A nanobody against a clostridial thioesterase domain-containing protein

The nanobody covers a patch of beta strands and neighbouring loops on a thioesterase domain-containing protein from Clostridia, where hydrophobic side chains lie among lysines and glutamates. All structures and outcomes here come from computation rather than experiment.

Target: MKAINGGIDKKLFEELLKINRSTNFHQLIGVHVAELGKGYAVTKMEIEEKHLNPFGIAHGGVLFSLMDITMGMAARTVGKQVVTLEMNINYVSPANLVDKVKAIGKIVHAGNKTTVAVCEAYTEEGRLLAVARETFFNM

Starting nanobody: QVQLQESGGGLVQAGGSLRLSCVASGRTSNLFPSVWFRQAPGKERKFVAAISDGETYYAESVKGRFTISRDNAKNTVHLQMNSLKPEDTAVYYCHSIKFGSADTYWGKGTQVTVSS

A model of the two together, with the target as the first chain:
Amino acid sequence: MKAINGGIDKKLFEELLKINRSTNFHQLIGVHVAELGKGYAVTKMEIEEKHLNPFGIAHGGVLFSLMDITMGMAARTVGKQVVTLEMNINYVSPANLVDKVKAIGKIVHAGNKTTVAVCEAYTEEGRLLAVARETFFNM
Amino acid sequence: QVQLQESGGGLVQAGGSLRLSCVASGRTSNLFPSVWFRQAPGKERKFVAAISDGETYYAESVKGRFTISRDNAKNTVHLQMNSLKPEDTAVYYCHSIKFGSADTYWGKGTQVTVSS
């Protein structure tokens, strides 16, 4: 499926898609960009065996990474180059092998020095997996 | 479950105006953002305008001619299209994302045809 440009600069849109494809950690997780627009990003991934913890559900670090990437992309859509200051995540249900996961990130504050985003991750069937908030430093 | 339905398309002469509407029905809480796209025959779907939290954004090709607005009481988003040109001819789609579910939503589209 081709990623949707929801109203950001064409050059930035293509750059963010390229960064995602060329970043080894993003590819290790298996992140795909579904949509980018001003102040938001939608990503997706599928839970594979390499993502599982010792109990056979997705490792918490997997959803953390997906959601961090998603919120970081959302910050880029409002013109911010960012590094993480703090991220908080609550896991509300397990992601299982072969689950298809969608994360939706939204900027809630875009200041001079900091940017704040929220993110939710779901299975494609609509089950809430995790909620997160992240504060970035603007570089 | 959300359904998006566009209306207000039609045939209009160049220089004319049309007002498109997108009505959201079903479980519409937490829809964000509201975006208009358009697709000309044989072309890819392109961004037109968006409204989110009172902020509006426009494709360069429509700035100054199109105005997006929202009527929260009616769960309706409008696209006022003025000074229409033949290159505005397309099917216009509304699109939204529901924060609180996995789903993204598209309307079925409304045809706008601008004759010279």

Numbering is sequential along each chain, not an antibody scheme. Every edit is in the binder, whose variable loops are CDR1, CDR2 and CDR3, and each step builds on the best design so far.

Step 1. Can p.Ser101Leu, in CDR3, out-bind the starting design?

Result: No, it is predicted to fall short. Serine's backbone hydrogen-bonds to target Tyr122, whereas leucine only grazes that residue. The larger side chain may nudge the loop out of register.

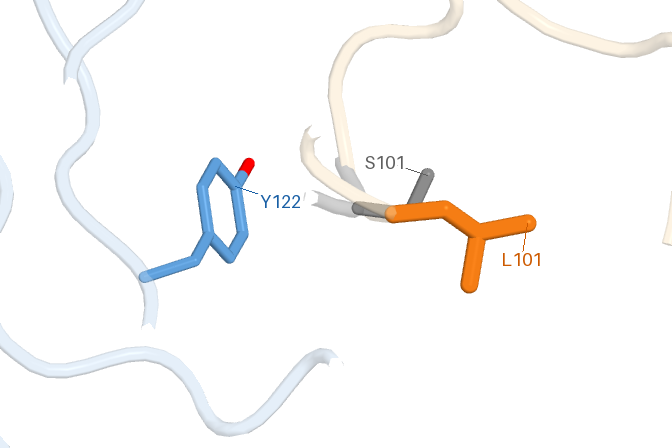
p.Ser101Leu beside target Tyr122, with the old side chain gray, the new one orange and the target blue. Dashes in these pictures mark polar contacts in a single prediction; a bond that most other predictions lack is treated as absent in the text.

Step 2. Rank p.Ile97Val with p.Ala102Gln, both in CDR3, against the start: which binds more strongly?

Result: The start, by a wide predicted margin. The shorter valine keeps target Tyr40 but loses Ile104. Glutamine retains the backbone bond to target Lys102 and trades Glu124 for Gly126. Either edit could be responsible.

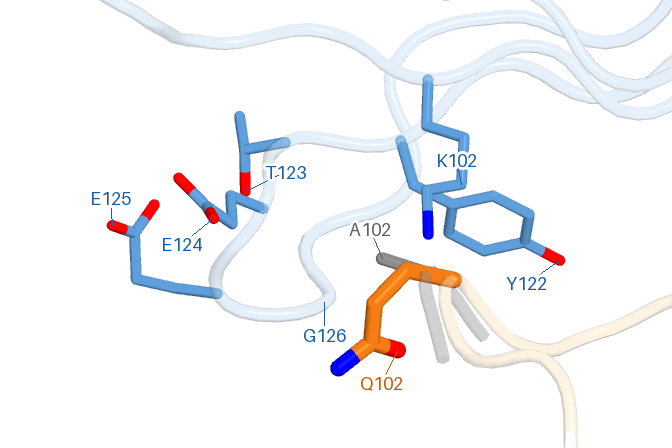
p.Ala102Gln with target Lys102 and Tyr122 through Gly126.

Step 3. Evaluate p.Thr56Ile and p.Tyr57Ser in CDR2 with p.Thr104Ser in CDR3: better, worse or equivalent?

Result: A better predicted binder, and all three edits carry forward. Binder position 57 stops resting against target Lys38, and neither other new residue makes steady contact. Binder Ala102 gains packing on target Lys102 and Ile104, while CDR3 loses some backbone bonds. These contacts do not clearly explain the gain.

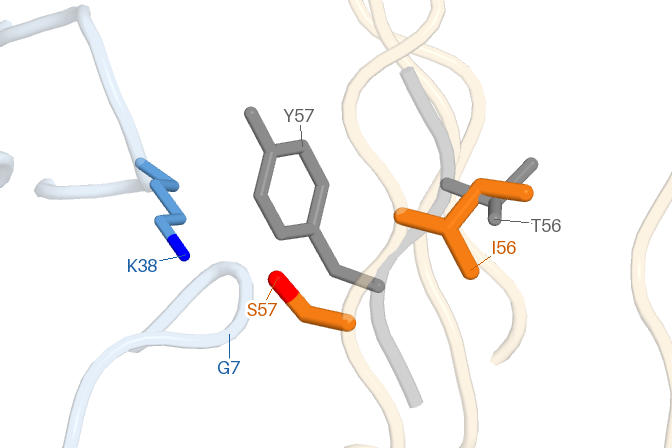
p.Tyr57Ser and p.Thr56Ile with target Gly7 and Lys38.

Step 4. Can p.Phe32Leu in CDR1, with p.Phe99Ile and p.Ser101Ala in CDR3, out-bind the best design so far?

Result: No, it is predicted to fall far short. Binder Phe32 lies against target Tyr40 and Lys106, and binder Phe99 against target Ile104, Lys106, Val118 and Glu120. The variant cannot be placed reliably, perhaps because smaller aliphatic side chains cannot replace both broad rings.

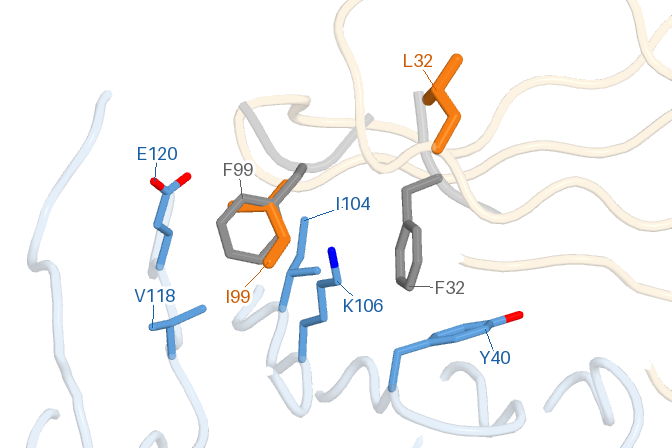
p.Phe99Ile and p.Phe32Leu with target Tyr40, Ile104, Lys106, Val118 and Glu120.

Step 5. Which binds more strongly, p.Pro33Gly in CDR1 with p.Ile97Arg, or the best design so far?

Result: The existing design is predicted to be much stronger. Glycine nearly loses proline's contact with target Tyr40. Arginine forms a salt bridge with target Glu35 but brings its positive charge near Lys102. Repulsion and a looser CDR1 may both contribute.

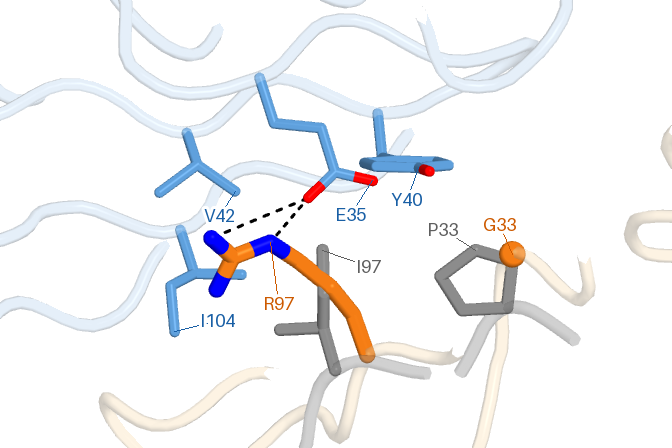
p.Ile97Arg and p.Pro33Gly with target Glu35, Tyr40, Val42 and Ile104.

Step 6. Is p.Phe99Tyr with p.Gly100Val, in CDR3, better, worse or equivalent?

Result: A worse predicted binder. Tyrosine hydrogen-bonds to the backbone of target Cys119 but gives up packing on Val118 and a backbone bond to Tyr122. Valine preserves glycine's bond to target Tyr122, so the visible changes centre on the ring, although the edits are not separated here.

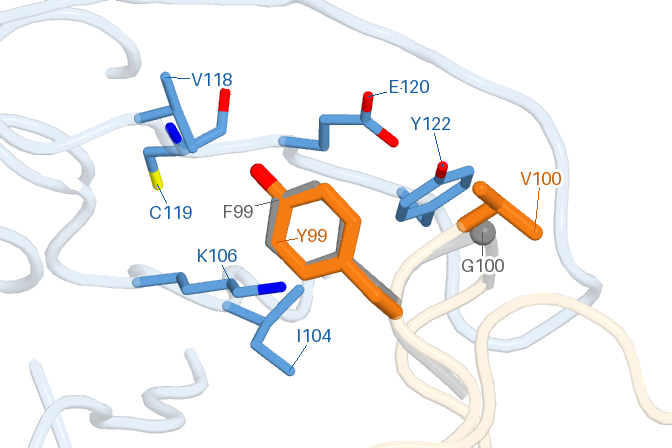
p.Phe99Tyr and p.Gly100Val with target Ile104, Val118, Cys119 and Tyr122.

Step 7. Can p.His95Tyr, p.Gly100Ser and p.Ala102Ser, all in CDR3, together out-bind the best design so far?

Result: No, predicted binding is far weaker. Tyrosine keeps histidine's hydrogen bond to target Glu35, and binder Ser100 keeps the backbone bond to target Tyr122. Binder Ser102 loses packing on that tyrosine but gains a backbone bond to target Lys102. Such modest changes leave the large drop unexplained.

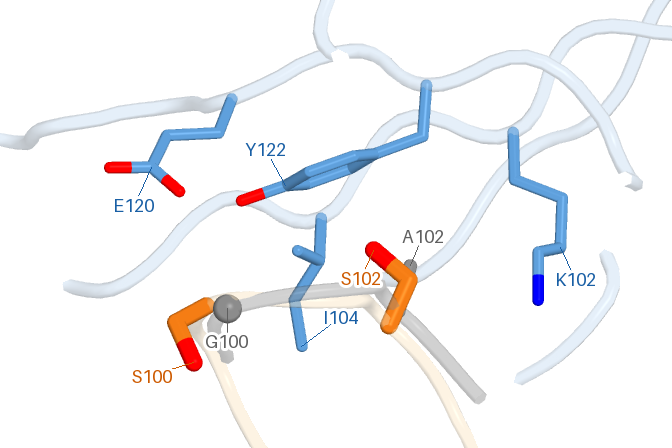
p.Ala102Ser and p.Gly100Ser with target Lys102, Ile104, Glu120 and Tyr122.

Step 8. Rank p.Ile97Leu against the best design so far: which binds more strongly?

Result: The variant is predicted to be stronger, and is kept. Leucine stays on target Tyr40 and reaches Val42, leaving Glu35 and Ile104. Binder Phe32 now meets target Ile104, and CDR3 regains backbone bonds to target Glu120 and Lys102, though binder Asp103 loses its salt bridge to that lysine. Moving the side chain's branch outward seems to let the loops settle better.

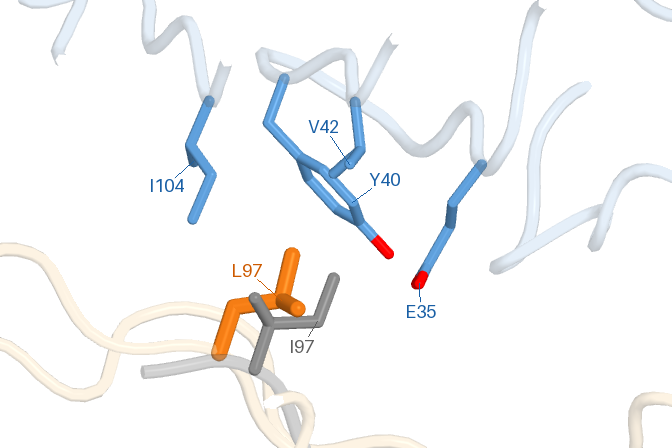
p.Ile97Leu with target Glu35, Tyr40, Val42 and Ile104.

Step 9. Evaluate p.Phe32Trp with p.Ala102Val: better, worse or equivalent?

Result: A far worse predicted binder. Tryptophan reaches target Gly39 but loses Ile104, while valine leaves target Tyr122 for Lys102, Glu124 and Gly126. One or both sites may lack room for the added bulk.

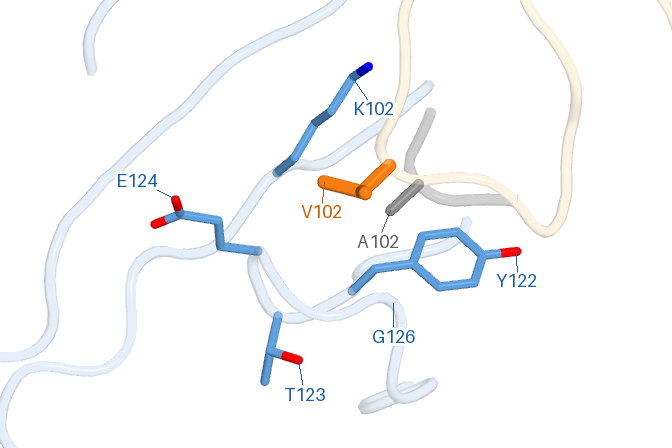
p.Ala102Val with target Lys102, Tyr122, Glu124 and Gly126.

Step 10. Can p.Phe32Leu and p.Pro33Gly, with p.Asp53Glu in CDR2, out-bind the best design so far?

Result: No, the prediction puts them far behind. Leucine keeps target Tyr40 but loses Ile104 and Lys106, and glycine scarcely reaches that tyrosine. Glutamate fails to maintain aspartate's salt bridge to target Lys106. Thinner CDR1 packing is a plausible cause.

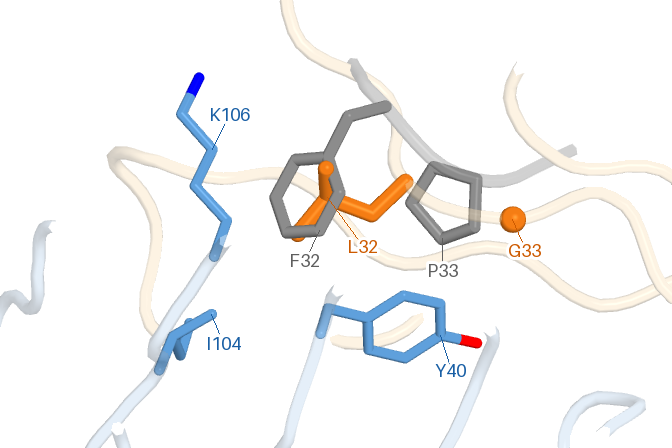
p.Phe32Leu and p.Pro33Gly with target Tyr40, Ile104 and Lys106.

Step 11. Which binds more strongly, p.Phe99Tyr alone or the best design so far?

Result: The existing design has the stronger predicted binding. Tyrosine adds hydrogen bonds to the backbone of target Cys119 and Glu120 but loses Lys106. Burying a hydroxyl means stripping away its water, a cost the new bonds may not repay.

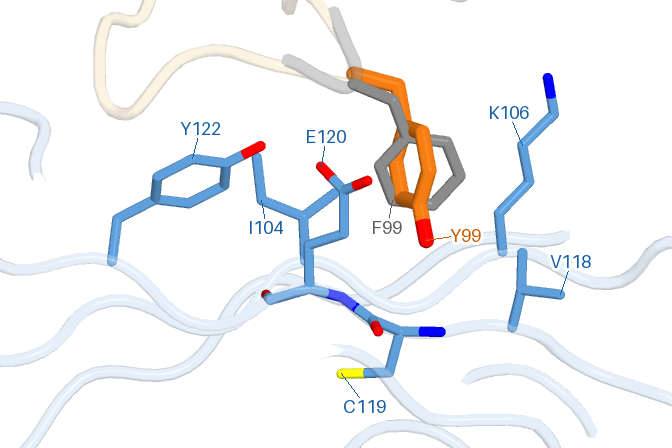
p.Phe99Tyr with target Ile104, Lys106, Val118, Cys119 and Glu120.

Step 12. Is p.Pro33Tyr better, worse or equivalent?

Result: Far worse in predicted binding. Tyrosine still lies against target Tyr40 and bonds to the backbone of Gly6, but binder Asp53 loses its salt bridge to target Lys106. Compact, rigid proline may hold a loop shape that tyrosine disturbs.

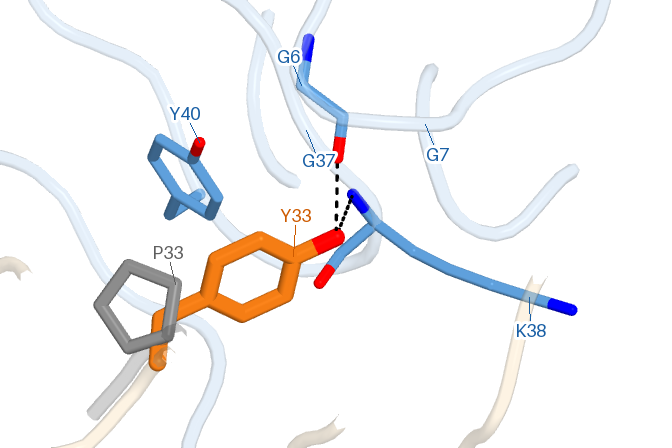
p.Pro33Tyr with target Gly6, Gly7, Lys38 and Tyr40.

Step 13. Can p.Ser57Thr out-bind the best design so far?

Result: No, it is a predicted tie, and serine stays. In the current design, serine sits against target Gly7 and bonds to its backbone, whereas threonine only brushes target Gly7 and Lys38. That bond apparently contributes little.

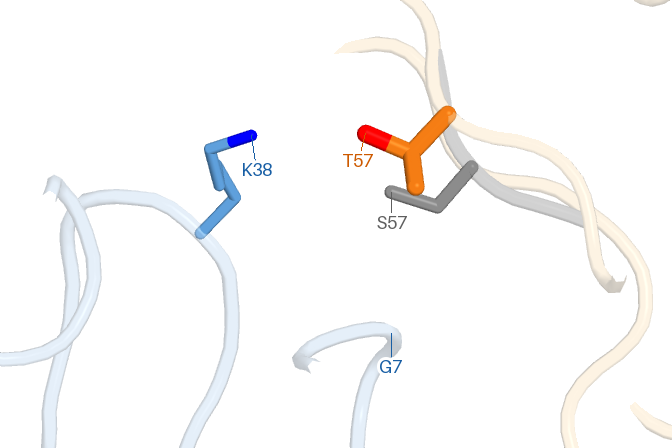
p.Ser57Thr with target Gly7 and Lys38.

Step 14. Rank p.Phe32Glu with p.Leu97Phe against the best design so far: which binds more strongly?

Result: The existing design, by a large computed margin. Both original side chains press on target Tyr40, and the variant finds no dependable binding position. A charge in this hydrophobic cluster, crowding by the new ring, or both could be the cause.

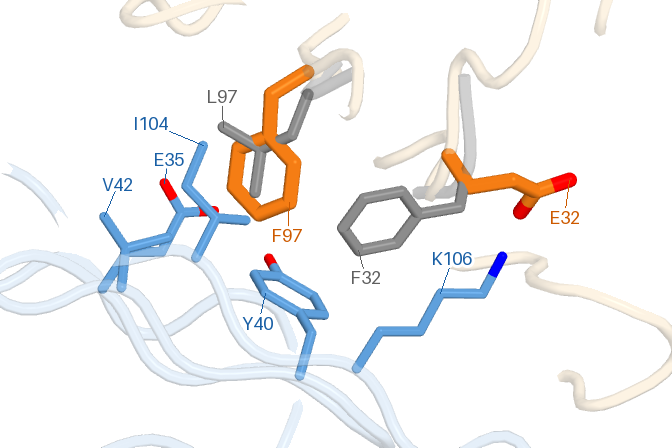
p.Leu97Phe and p.Phe32Glu with target Tyr40, Val42, Ile104 and Lys106.

Step 15. Evaluate p.Asp53Ile with p.Gly100Leu: better, worse or equivalent?

Result: A much worse predicted binder. Isoleucine exchanges the salt bridge to target Lys106 for packing on Lys38 and Gly39, and binder Ser52 and Glu55 also engage target Lys38. Leucine keeps glycine's backbone bonds, but binder Phe32 loses target Ile104. Strain from replacing glycine is possible, though the contacts do not settle it.

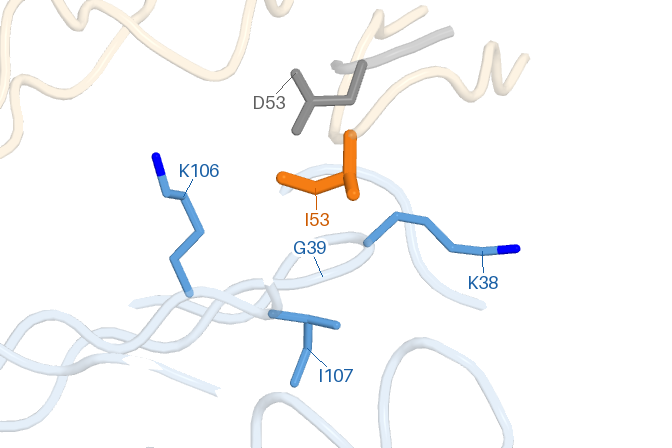
p.Asp53Ile with target Lys38, Gly39, Lys106 and Ile107.

Step 16. Can p.Ser101Val out-bind the best design so far?

Result: No, it is expected to bind more weakly. Valine merely skims target Ile104 and Tyr122, and the backbone bond to that tyrosine disappears, as with leucine. A branched hydrophobic side chain here seems to displace the backbone.

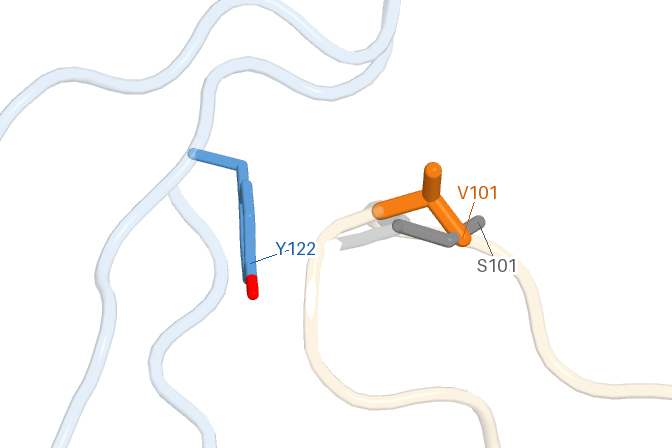
p.Ser101Val with target Tyr122.

Step 17. Which binds more strongly, p.Asp53Gly with the CDR3 edit p.Asp103Tyr, or the best design so far?

Result: The variant appears stronger in the prediction, and both edits are kept. Glycine forfeits the salt bridge to target Lys106, and tyrosine only lightly meets target Lys102, Glu124 and Glu125. Nearby, binder Ser52 bonds to the backbone of target Lys38, binder Glu55 pairs with that lysine's charge, and binder Ser104 bonds to target Lys102. The benefit may be indirect and cannot be assigned to either edit.

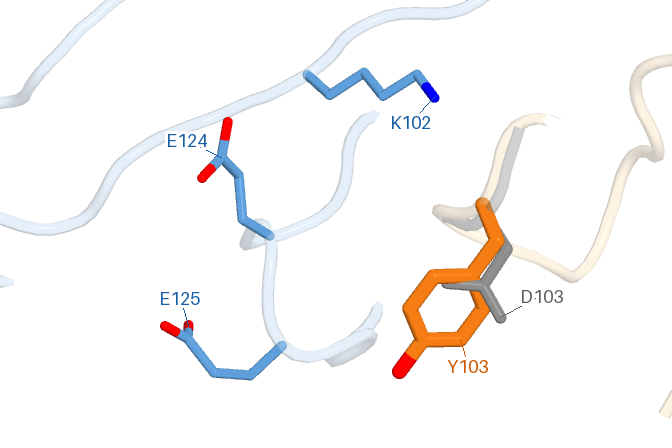
p.Asp103Tyr with target Lys102, Glu124 and Glu125.

The overall best design is predicted to bind far better than the start, with a confidently modelled interface. It carries p.Asp53Gly, p.Thr56Ile, p.Tyr57Ser, p.Ile97Leu, p.Asp103Tyr and p.Thr104Ser.

Final nanobody: QVQLQESGGGLVQAGGSLRLSCVASGRTSNLFPSVWFRQAPGKERKFVAAISGGEISYAESVKGRFTISRDNAKNTVHLQMNSLKPEDTAVYYCHSLKFGSAYSYWGKGTQVTVSS

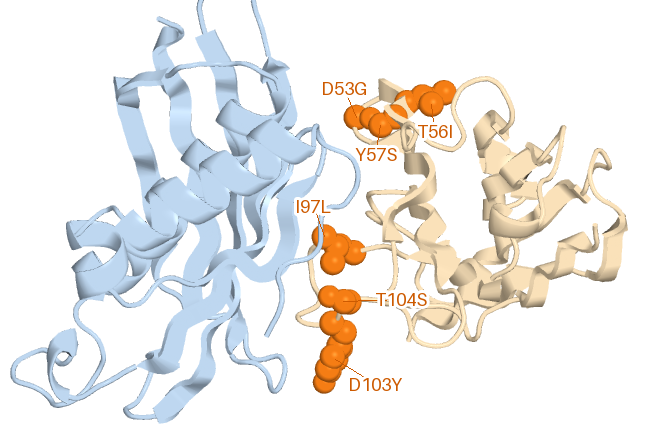
The final complex, with the target pale blue, the binder pale orange and side chains that differ from the start as orange spheres.

The predictions favor a closely fitted hydrophobic centre: binder Phe32, Pro33, Leu97 and Phe99 over target Tyr40, Val42, Ile104, Lys106 and Val118. Single edits support leucine over isoleucine at 97, phenylalanine over tyrosine at 99, and proline over tyrosine at 33. They also favor small residues at binder positions 100 to 102, whose backbone bonds to target Glu120, Tyr122 and Lys102, although the evidence for 100 and 102, as for 32, comes only from combined edits.

Around this centre, binder His95 hydrogen-bonds to target Glu35, and binder Glu55 pairs with target Lys38. The unedited framework residues Phe37, Glu44 and Phe47 hold the target's N-terminal loop. Binder position 57 accepts serine or threonine, and the salt bridge from position 53 can be given up. The predictions argue against charge in the hydrophobic centre, bulk at positions 100 to 102, and trading a well-fitted side chain for an extra hydrogen bond.